Biochemist: The surface to be bound here mixes several kinds of chemistry: a glycine-rich loop with few side chains to grip, exposed aromatic rings, several arginines and a lone acid. A binder has to satisfy all of them at once. The target is the DUF1883 domain-containing protein from Achromobacter sp. AONIH1, and the binder is an antibody Fv. Everything said here about structure and binding comes from computation, not from measurement.

Target sequence: MDFLHKREYLHEGDVVVVDCSHRCNIWVTNDTNFSNYKNGRQYRGYGGGYTQLPARIPIPSTGYWNITLDLGGGSANIRHSIQILKA

Starting design, heavy and light variable domains: VH: QVQLQESGPGLVKPSETLSLTCTVSGYSDTDNVYDGWIRQPPGKGLEWIGSIDGNGRAFYNPSLKTRVTISVDTSKNQFSLKLSSVTAADTAVYYCARAHLHTEGGELSSGIDFTIWGQGTMVTVSS VL: QSALTQPPSASGSPGQSVTISCTGTSSNIGGSNFVSWYQQHPGKAPKLMIYEVSKRPSGVPDRFSGSKSGNTASLTVSGLQAEDEADYYCSSNAEFRTVVFGGGTKLTVL

Computed backbone of the complex, before any changes:
Amino acid sequence: MDFLHKREYLHEGDVVVVDCSHRCNIWVTNDTNFSNYKNGRQYRGYGGGYTQLPARIPIPSTGYWNITLDLGGGSANIRHSIQILKA
Amino acid sequence: QVQLQESGPGLVKPSETLSLTCTVSGYSDTDNVYDGWIRQPPGKGLEWIGSIDGNGRAFYNPSLKTRVTISVDTSKNQFSLKLSSVTAADTAVYYCARAHLHTEGGELSSGIDFTIWGQGTMVTVSS
Amino acid sequence: QSALTQPPSASGSPGQSVTISCTGTSSNIGGSNFVSWYQQHPGKAPKLMIYEVSKRPSGVPDRFSGSKSGNTASLTVSGLQAEDEADYYCSSNAEFRTVVFGGGTKLTVL
Repeated sequence: MDFLHKREYLHEGDVVVVDCSHRCNIWVTNDTNFSNYKNGRQYRGYGGGYTQLPARIPIPSTGYWNITLDLGGGSANIRHSIQILKA
Repeated sequence: QVQLQESGPGLVKPSETLSLTCTVSGYSDTDNVYDGWIRQPPGKGLEWIGSIDGNGRAFYNPSLKTRVTISVDTSKNQFSLKLSSVTAADTAVYYCARAHLHTEGGELSSGIDFTIWGQGTMVTVSS
Repeated sequence: QSALTQPPSASGSPGQSVTISCTGTSSNIGGSNFVSWYQQHPGKAPKLMIYEVSKRPSGVPDRFSGSKSGNTASLTVSGLQAEDEADYYCSSNAEFRTVVFGGGTKLTVL
């Protein structure tokens, strides 16, 4: 279970911009759904799998959000960036 | 509009490897796609074999995990199944299928439900 | 053998309602809303009829409905028609990125 994770306090209308050297699933979830993801349970969230990067994921409400890059179990050298564009 | 077609040998000898390919044709949004293999022995129920996501990460039925490999070739719009060391118990109709994650109000669900299916191909394991 | 238990058969007359059960555990049914139902006519691939317990994909008639209580999910087919004669499978994908099918129920329209 290889993933990169960043928890941020974000505001409604902020945009999470993620770039990655490899194709990956990008999830933006609340704390409950991040816990579900981490423990292998079903979850809901924003983002998902992208065929083109950078991914742009609008934040639907103010609060803490978990930005997770699911690496698919790979061991390759992965370059990534996470930017927050303020509303 | 998206169609799936299974291909491969209909007869496989015991102890050999069953190998099938699913060709995806037609236009499809490939974001949030899971491709899977499901089998059905004659007169019996459905058994999920495994699925692969868009990043090439495969997930397998624990009962088959030691014998199964699922892979994807995005350049050919194909995904494949290899099942090693087959016996008569592996005789079944094999389906390939595709799932798009369900969405509601922009929020995705991680649940996998297969909405697009191939027609199925019968594979018999016999000497 | 299947982790999800369905009755092997069910039957009803045209116009009646029939309910098919799918019993599992707290981990695959009771604690999860990721329960689905598939219909399969002979010689055909399965078709998704219900997902997330009670939601219908586009094109599925509203006489197909789903529900869950405890560790048992249910598919109800109301206004039974001859074309509803088929095999029905429940499925769960609540456990660690897996898909589990029930053993199937043959629905006969009398």

Residues are numbered sequentially along each chain. H: and L: mark the binder's residues, and those without a prefix are the target's. The glycines are G45 and G47 to G49, the rings include W27 and Y43, the arginines are R23, R41 and R44, and the acid is D70. The starting design is the first working design. What do H:G54A in CDR-H2 and H:S109D in CDR-H3 do to it?

Structural biologist: This variant is expected to be a far weaker binder, so the working design stands. H:G54 makes a backbone hydrogen bond to R23, and H:S109 only skims Y43 and R44. The model of the variant is too uncertain to show what replaces them, and the contacts don't explain the size of the loss.

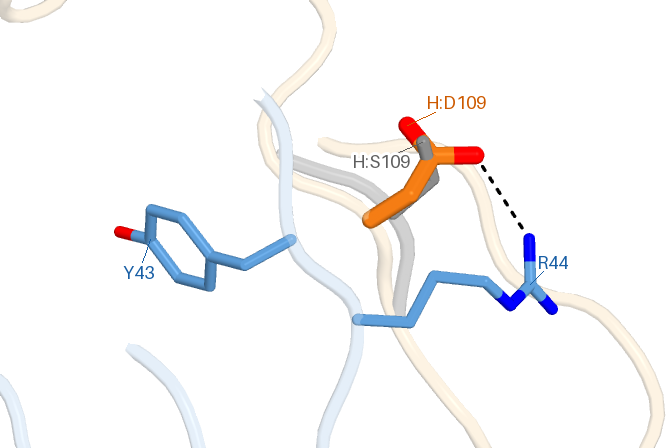
H:S109D in close-up, with the old side chain in gray, the new one in orange and target residues Y43 and R44 in blue. Here and below, any dashes link polar atoms that lie close in one sampled model; the text counts only contacts that most of the models share.

Biochemist: Next, two neighbors in CDR-H3 change together: H:L108E and H:S109H.

Structural biologist: Again, a far weaker binder is expected, and the working design is kept. H:L108 lies against W27 and pairs backbone to backbone with G45. No reliable pose emerges for the variant. One likely problem is that glutamate sets a charge where a greasy side chain met an aromatic ring.

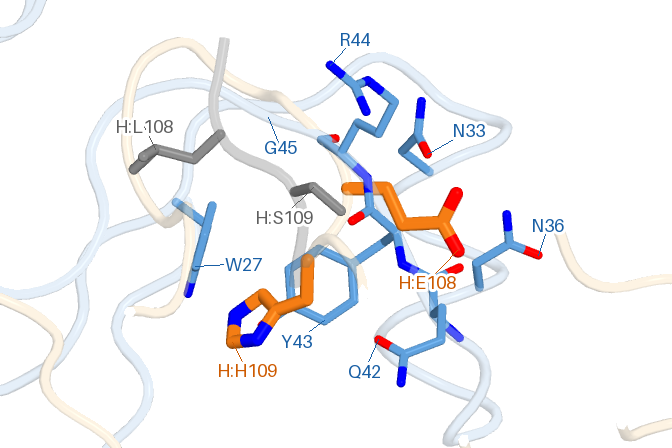
H:L108E and H:S109H, laid onto the earlier design's pose, near target residues W27, Y43, R44 and G45.

Biochemist: What about H:N55D in CDR-H2 with L:N93L in CDR-L3?

Structural biologist: The prediction is a much weaker binder, and this variant is dropped. The H:N55 side chain hydrogen-bonds to N25 and to the backbone of C24, and it also touches R23. L:N93 uses its backbone to bond to Q42. The new interface can't be modelled with confidence, so the cause stays open.

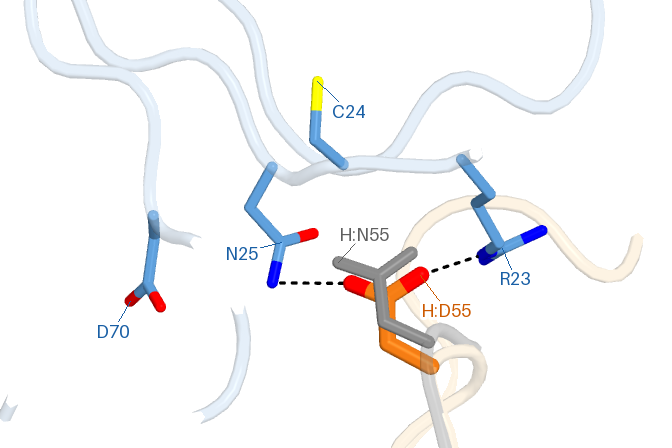
H:N55D in close-up, with target residues R23, C24, N25 and D70.

Biochemist: Then H:D31Q in CDR-H1 and L:E52Q in CDR-L2, each replacing an acid with its neutral amide or a longer one.

Structural biologist: It is expected to be a far weaker binder, which leaves the working design in place. H:D31 hydrogen-bonds to T51, both side chain and backbone, whereas H:Q31 bonds to the backbone of G49 instead. L:E52 loses its salt bridge with R44, and L:Q52 finds no lasting partner. L:R97 gains a hydrogen bond to Y43. A neutral glutamine can't form that salt bridge, which probably contributes.

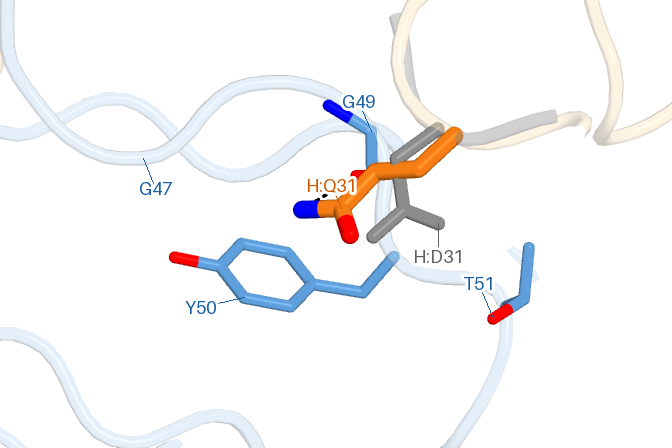
H:D31Q in close-up, with target residues G47, G49, Y50 and T51.

Biochemist: Back to position 55, with H:N55P, alongside L:N93S.

Structural biologist: A weaker binder is expected, though the drop is less severe; the working design remains. H:P55 touches R23, C24, N25 and G49, more of the surface than H:N55 did, but the side-chain hydrogen bonds to N25 and C24 are gone. L:S93 keeps the backbone bond to Q42, and H:N32 gains one to the backbone of G47. The lost hydrogen bonds may outweigh the added packing.

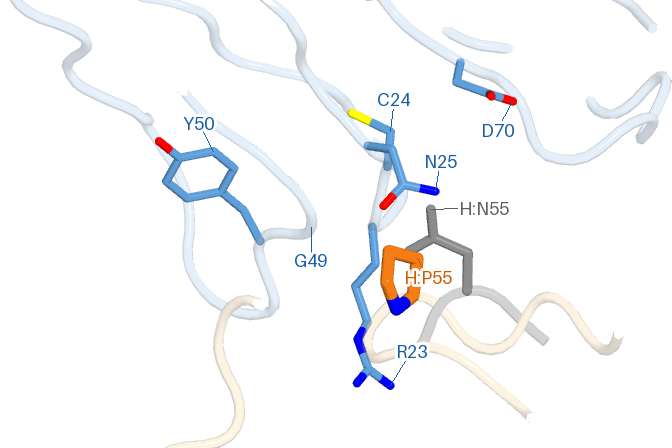
H:N55P in close-up, with target residues R23, C24, N25, G49, Y50 and D70.

Biochemist: Now two CDR-H2 mutations, H:N55D again and H:R57S.

Structural biologist: This pair is predicted to bind far more weakly, and it isn't carried forward. In the working design, H:R57 forms a salt bridge with D70 and rests on G72. The variant's pose is unreliable, but serine has no charge to offer D70, a plausible part of the loss.

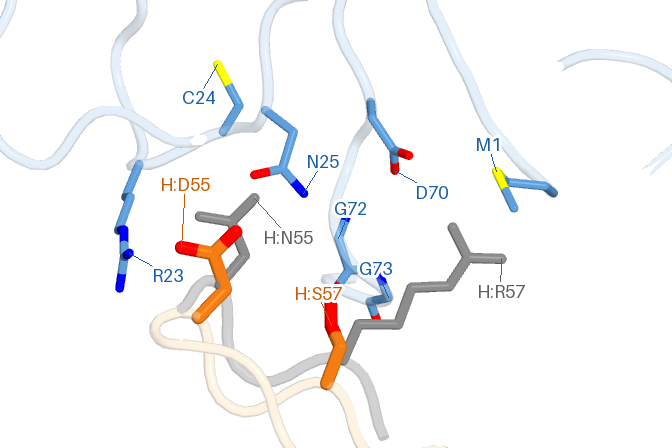
H:N55D and H:R57S in close-up, with target residues including R23, C24, N25, D70 and G72.

Biochemist: H:N32K in CDR-H1 comes with H:L108I in CDR-H3. Does the glycine loop tolerate a lysine?

Structural biologist: The variant is expected to be a far weaker binder, so nothing changes in the working design. H:N32 lies on G48 and its side chain bonds to the backbone of G49, while H:K32 merely grazes G47 and G49. H:I108 keeps W27 and the G45 pairing and adds G47. Suspicion falls on the long, charged lysine, but the pair doesn't isolate it.

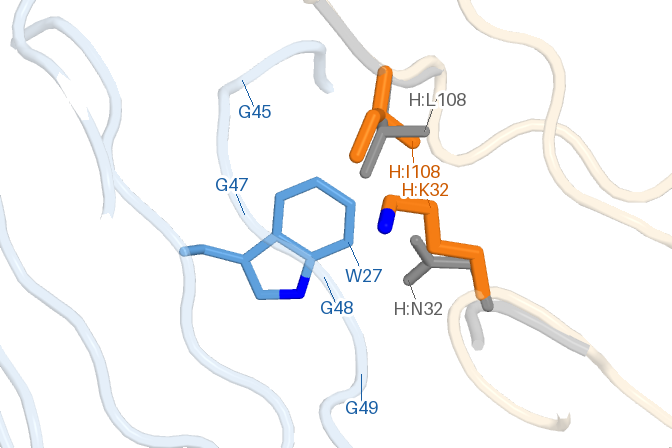
H:N32K and H:L108I in close-up, with target residues W27, G45, G47, G48 and G49.

Biochemist: And H:L101I with H:S109E, both in CDR-H3?

Structural biologist: Much weaker binding is predicted, and the working design holds. H:L101 packs against W27, and H:S109 sits at the edge of Y43 and R44. Without a trustworthy pose for the variant, the contacts give no clear reason.

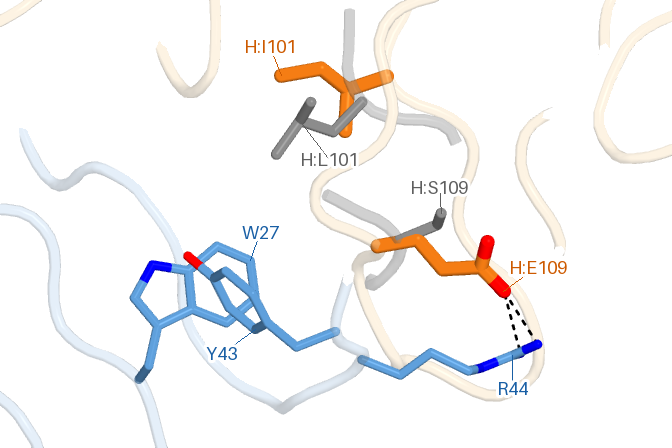
H:L101I and H:S109E in close-up, with target residues W27, Y43 and R44.

Biochemist: Two aromatic rings go in next: H:L108Y in CDR-H3 and L:G31F in CDR-L1.

Structural biologist: This variant is expected to be a far stronger binder and becomes the working design. H:Y108 keeps both the W27 packing and the G45 pairing. L:G31 touched nothing steadily, whereas L:F31 covers G40 and R41. H:D31 now meets Y50, the H:N32 side chain bonds to the backbone of G47, and the H:E107 backbone bonds to R44. Some hydrogen bonds go: those of H:S110 and L:N93 to Q42, and the L:F96 pairing with G40. The added aromatic surface probably helps, though the pair can't say which ring matters more.

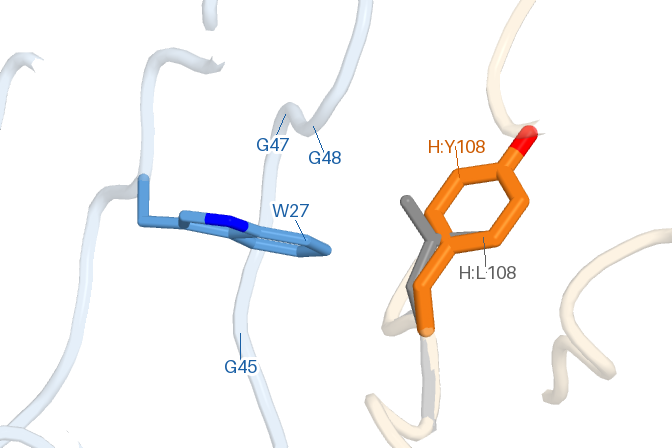
H:L108Y in close-up, with target residues W27, G45, G47 and G48.

Biochemist: On that new design, H:Y34Q in CDR-H1 and H:E104I in CDR-H3 change two residues at the rim.

Structural biologist: A far weaker binder is expected, and the working design stays. H:Y34 makes only slight contact with N25, and H:E104 only slight contact with R44. The variant can't be placed confidently, and such small contacts don't account for so large a drop.

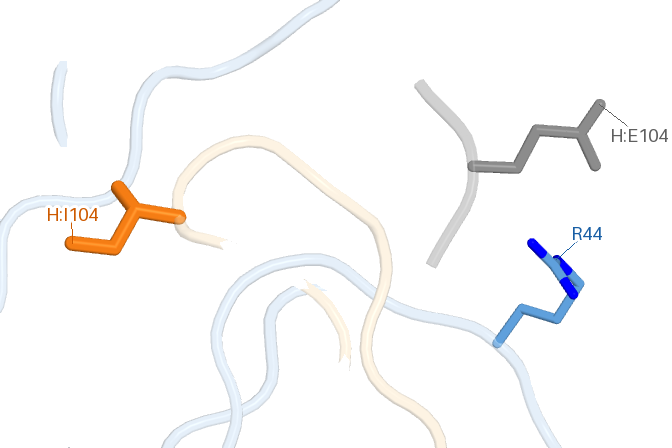
H:E104I, laid onto the earlier design's pose, near target residue R44.

Biochemist: Two polar side chains shrink next, H:N32S and H:S110G.

Structural biologist: The computed result is a much weaker binder, so the mutations are set aside. The H:N32 side chain bonds to the backbones of G47 and G49, and H:N32 also packs on G48. H:S110 pairs with the Y43 backbone, and its side chain bonds there too. The variant's own contacts are uncertain, but glycine has no side chain to keep that last bond.

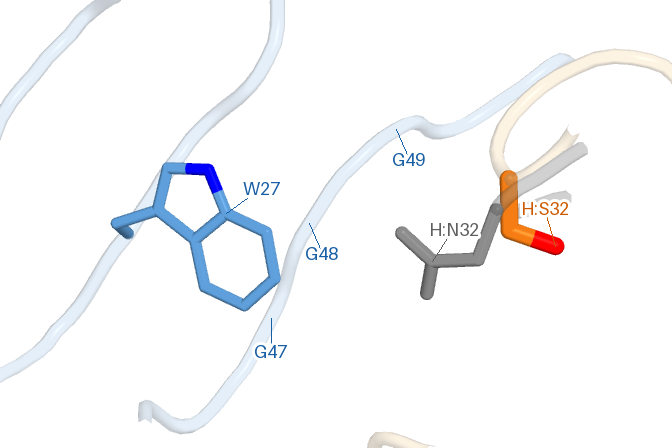
H:N32S, laid onto the earlier design's pose, near target residues W27, G47, G48 and G49.

Biochemist: What follows from H:S109G in CDR-H3 with L:R97S in CDR-L3?

Structural biologist: It is expected to be a far weaker binder, and the working design is retained. There, H:S109 hydrogen-bonds to Q42 and L:R97 forms a salt bridge with D70. The new pose is unclear, but an uncharged serine can't replace that salt bridge, a likely contributor.

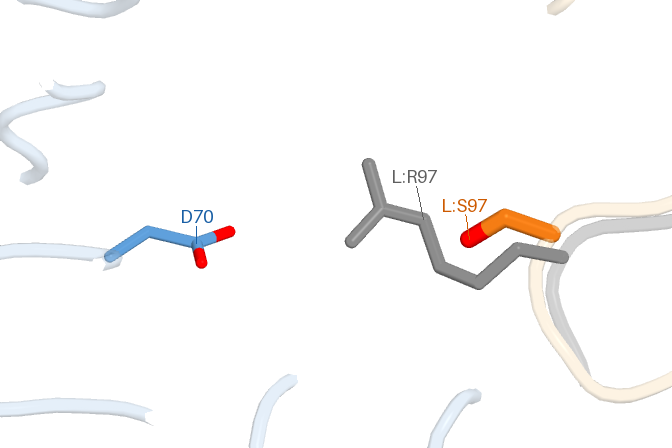
L:R97S, laid onto the earlier design's pose, near target residue D70.

Biochemist: H:N55Y puts a ring in CDR-H2 while L:F31D removes one from CDR-L1.

Structural biologist: Binding is predicted to be far weaker, so neither mutation is kept. H:Y55 still touches R23 and C24 but loses the side-chain hydrogen bonds to N25 and C24. L:D31 has no steady contact where L:F31 covered G40 and R41. Hydrogen bonds from H:G54, H:E107 and H:S109 vanish too, although L:F96 now packs on Y43. Losing the aromatic cover at L:31 probably hurts.

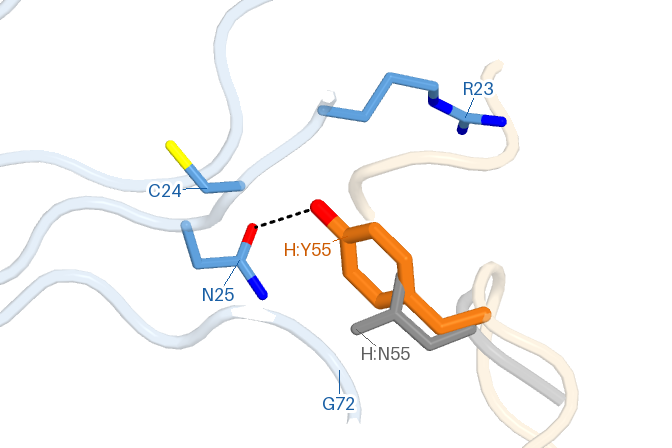
H:N55Y in close-up, with the old binder laid onto the new pose and target residues R23, C24, N25 and G72.

Biochemist: Position 55 once more, as H:N55G, with L:N33D in CDR-L1.

Structural biologist: This one is expected to be a stronger binder, and it becomes the working design. H:G55 gives up the side-chain bonds but makes a backbone hydrogen bond to N25. L:N33 had a backbone bond to Q42, and L:D33 has no steady contact. L:F96 regains its pairing with G40, while H:D31 and H:N32 each lose a hydrogen bond and H:D53 now sits near the like-charged D70. The contacts don't explain the gain.

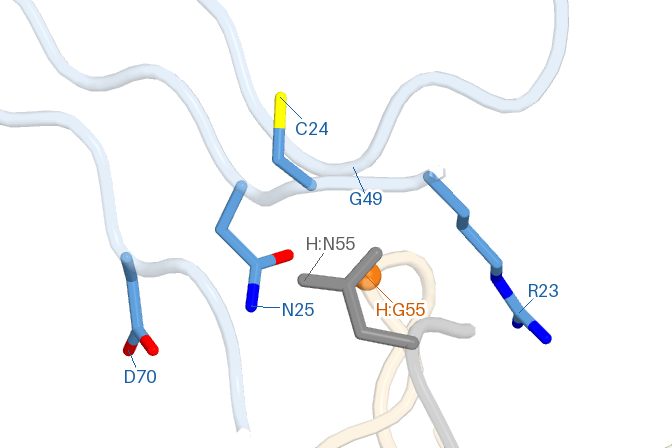
H:N55G in close-up, with target residues R23, C24, N25, G49 and D70.

Biochemist: H:R57P in CDR-H2 is paired with H:Y108L, which restores the original leucine.

Structural biologist: The variant is predicted to be a far weaker binder, leaving the working design as it was. H:P57 still touches G72 but loses the salt bridge with D70. H:L108 keeps the W27 packing and the G45 pairing. H:N32 loses its bond to G47 and its packing on G48, and H:G55 loses N25. L:E52 regains R44, and L:R97 pairs with G40. Proline's lack of charge opposite D70 is a likely factor.

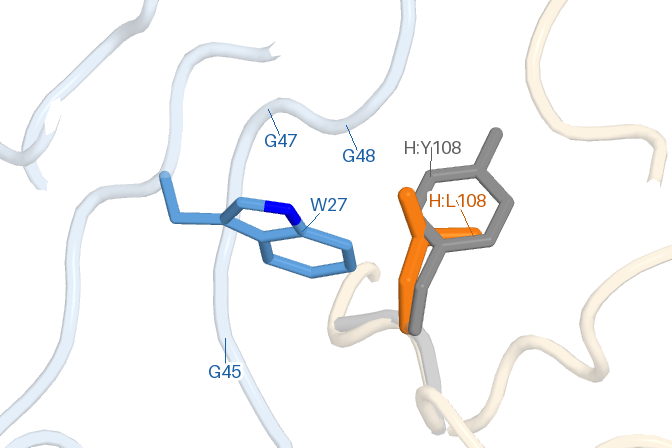
H:Y108L in close-up, with target residues W27, G45, G47 and G48.

Biochemist: On the light chain, L:S32T in CDR-L1 joins L:E95R in CDR-L3. Isn't an arginine risky near R41?

Structural biologist: The pair is nonetheless expected to be a stronger binder, and it becomes the working design. L:S32 packed on Q42, and L:T32 hydrogen-bonds to it. L:E95 only brushed G40, whereas the L:R95 side chain bonds to the backbone of N39, despite lying close to the like-charged R41. H:D31 also packs on T51. The new hydrogen bonds may outweigh the repulsion.

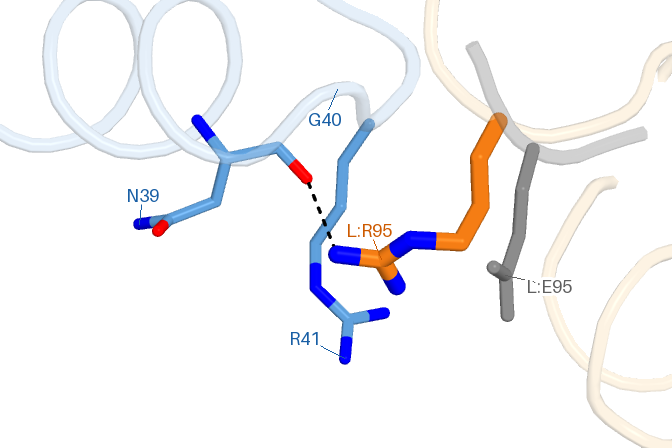
L:E95R in close-up, with target residues N39, G40 and R41.

Biochemist: And H:G106E with H:Y108H in CDR-H3?

Structural biologist: A weaker binder is expected, so the working design continues. H:E106 packs on Y46, which H:G106 barely reached. H:H108 keeps W27 and G45 and adds a side-chain bond to the backbone of G47. Yet H:N32 loses its bonds to G47 and G49 and its packing on G48, which may cost more than the new contacts bring.

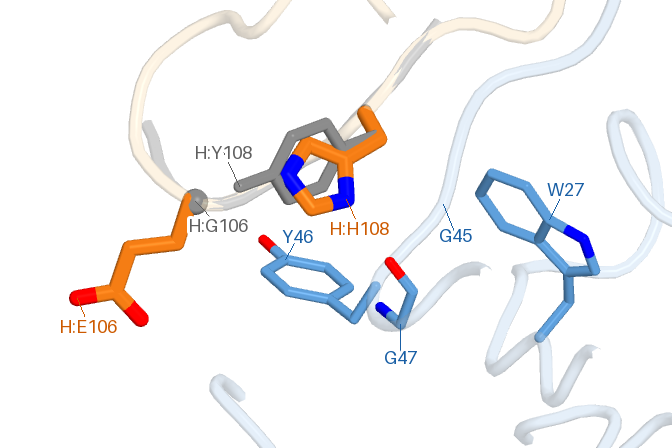
H:G106E and H:Y108H in close-up, with target residues W27, G45, Y46 and G47.

Biochemist: Then H:D31N in CDR-H1 with H:Y108F, which removes only the tyrosine's hydroxyl.

Structural biologist: This variant, too, is expected to be a weaker binder and isn't adopted. H:D31 hydrogen-bonds to T51 and packs on it, while H:N31 makes only faint contact there. H:F108 keeps the G45 pairing and spreads over W27, Y43, G45, Y46 and G47. H:S109 gains R44, but H:N32 loses G48. The weakened hold on T51 may matter more than the wider packing.

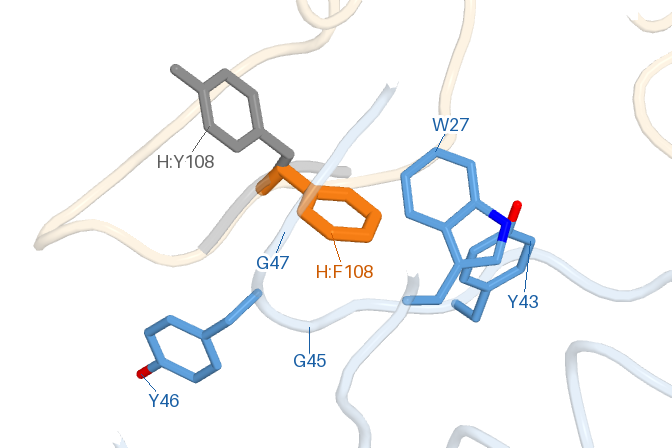
H:Y108F in close-up, with target residues W27, Y43, G45, Y46 and G47.

Biochemist: Which design is the overall best, then?

Structural biologist: It is the working design that carries H:N55G, H:L108Y, L:G31F, L:S32T, L:N33D and L:E95R. It is expected to be a far stronger binder than the starting design.

Best design, heavy and light variable domains: VH: QVQLQESGPGLVKPSETLSLTCTVSGYSDTDNVYDGWIRQPPGKGLEWIGSIDGGGRAFYNPSLKTRVTISVDTSKNQFSLKLSSVTAADTAVYYCARAHLHTEGGEYSSGIDFTIWGQGTMVTVSS VL: QSALTQPPSASGSPGQSVTISCTGTSSNIGFTDFVSWYQQHPGKAPKLMIYEVSKRPSGVPDRFSGSKSGNTASLTVSGLQAEDEADYYCSSNARFRTVVFGGGTKLTVL

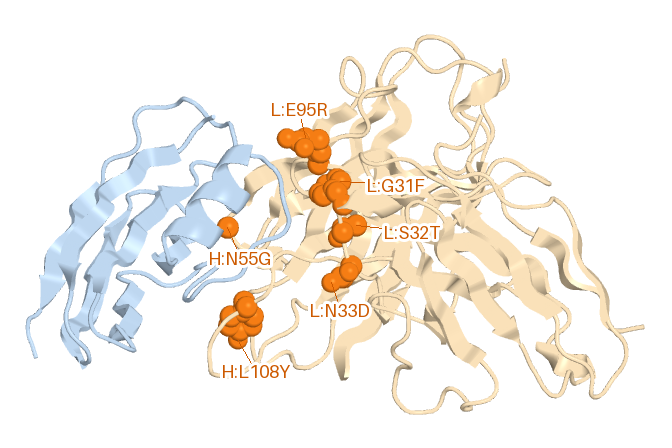
The whole complex, with the target in pale blue, the binder in pale orange and the side chains that differ from the start as orange spheres.

Biochemist: So what does this target want from a binder?

Structural biologist: The predictions favor an aromatic residue at H:108, against W27. Tyrosine is in the best design; phenylalanine, histidine and leucine ranked lower, though always beside another mutation. They also favor a ring at L:31, over R41.

Around the glycine loop, they favor asparagine at H:32, where lysine and serine both appeared in far weaker pairs, and aspartate at H:31, facing T51. Arginine at H:57 suits D70, and acids suit R44, which H:E107 bridges in the best design. L:T32 and L:R95 add hydrogen bonds to Q42 and N39.

Biochemist: And what is best avoided?

Structural biologist: At H:55, aspartate, proline and tyrosine all came in weaker variants, while glycine came in a stronger one. At H:109, every replacement of serine fell in a far weaker pair. Uncharged residues at H:57 and an acid at H:108 also look unfavorable. Since every variant changed two positions, these are leanings to test one mutation at a time, not settled rules.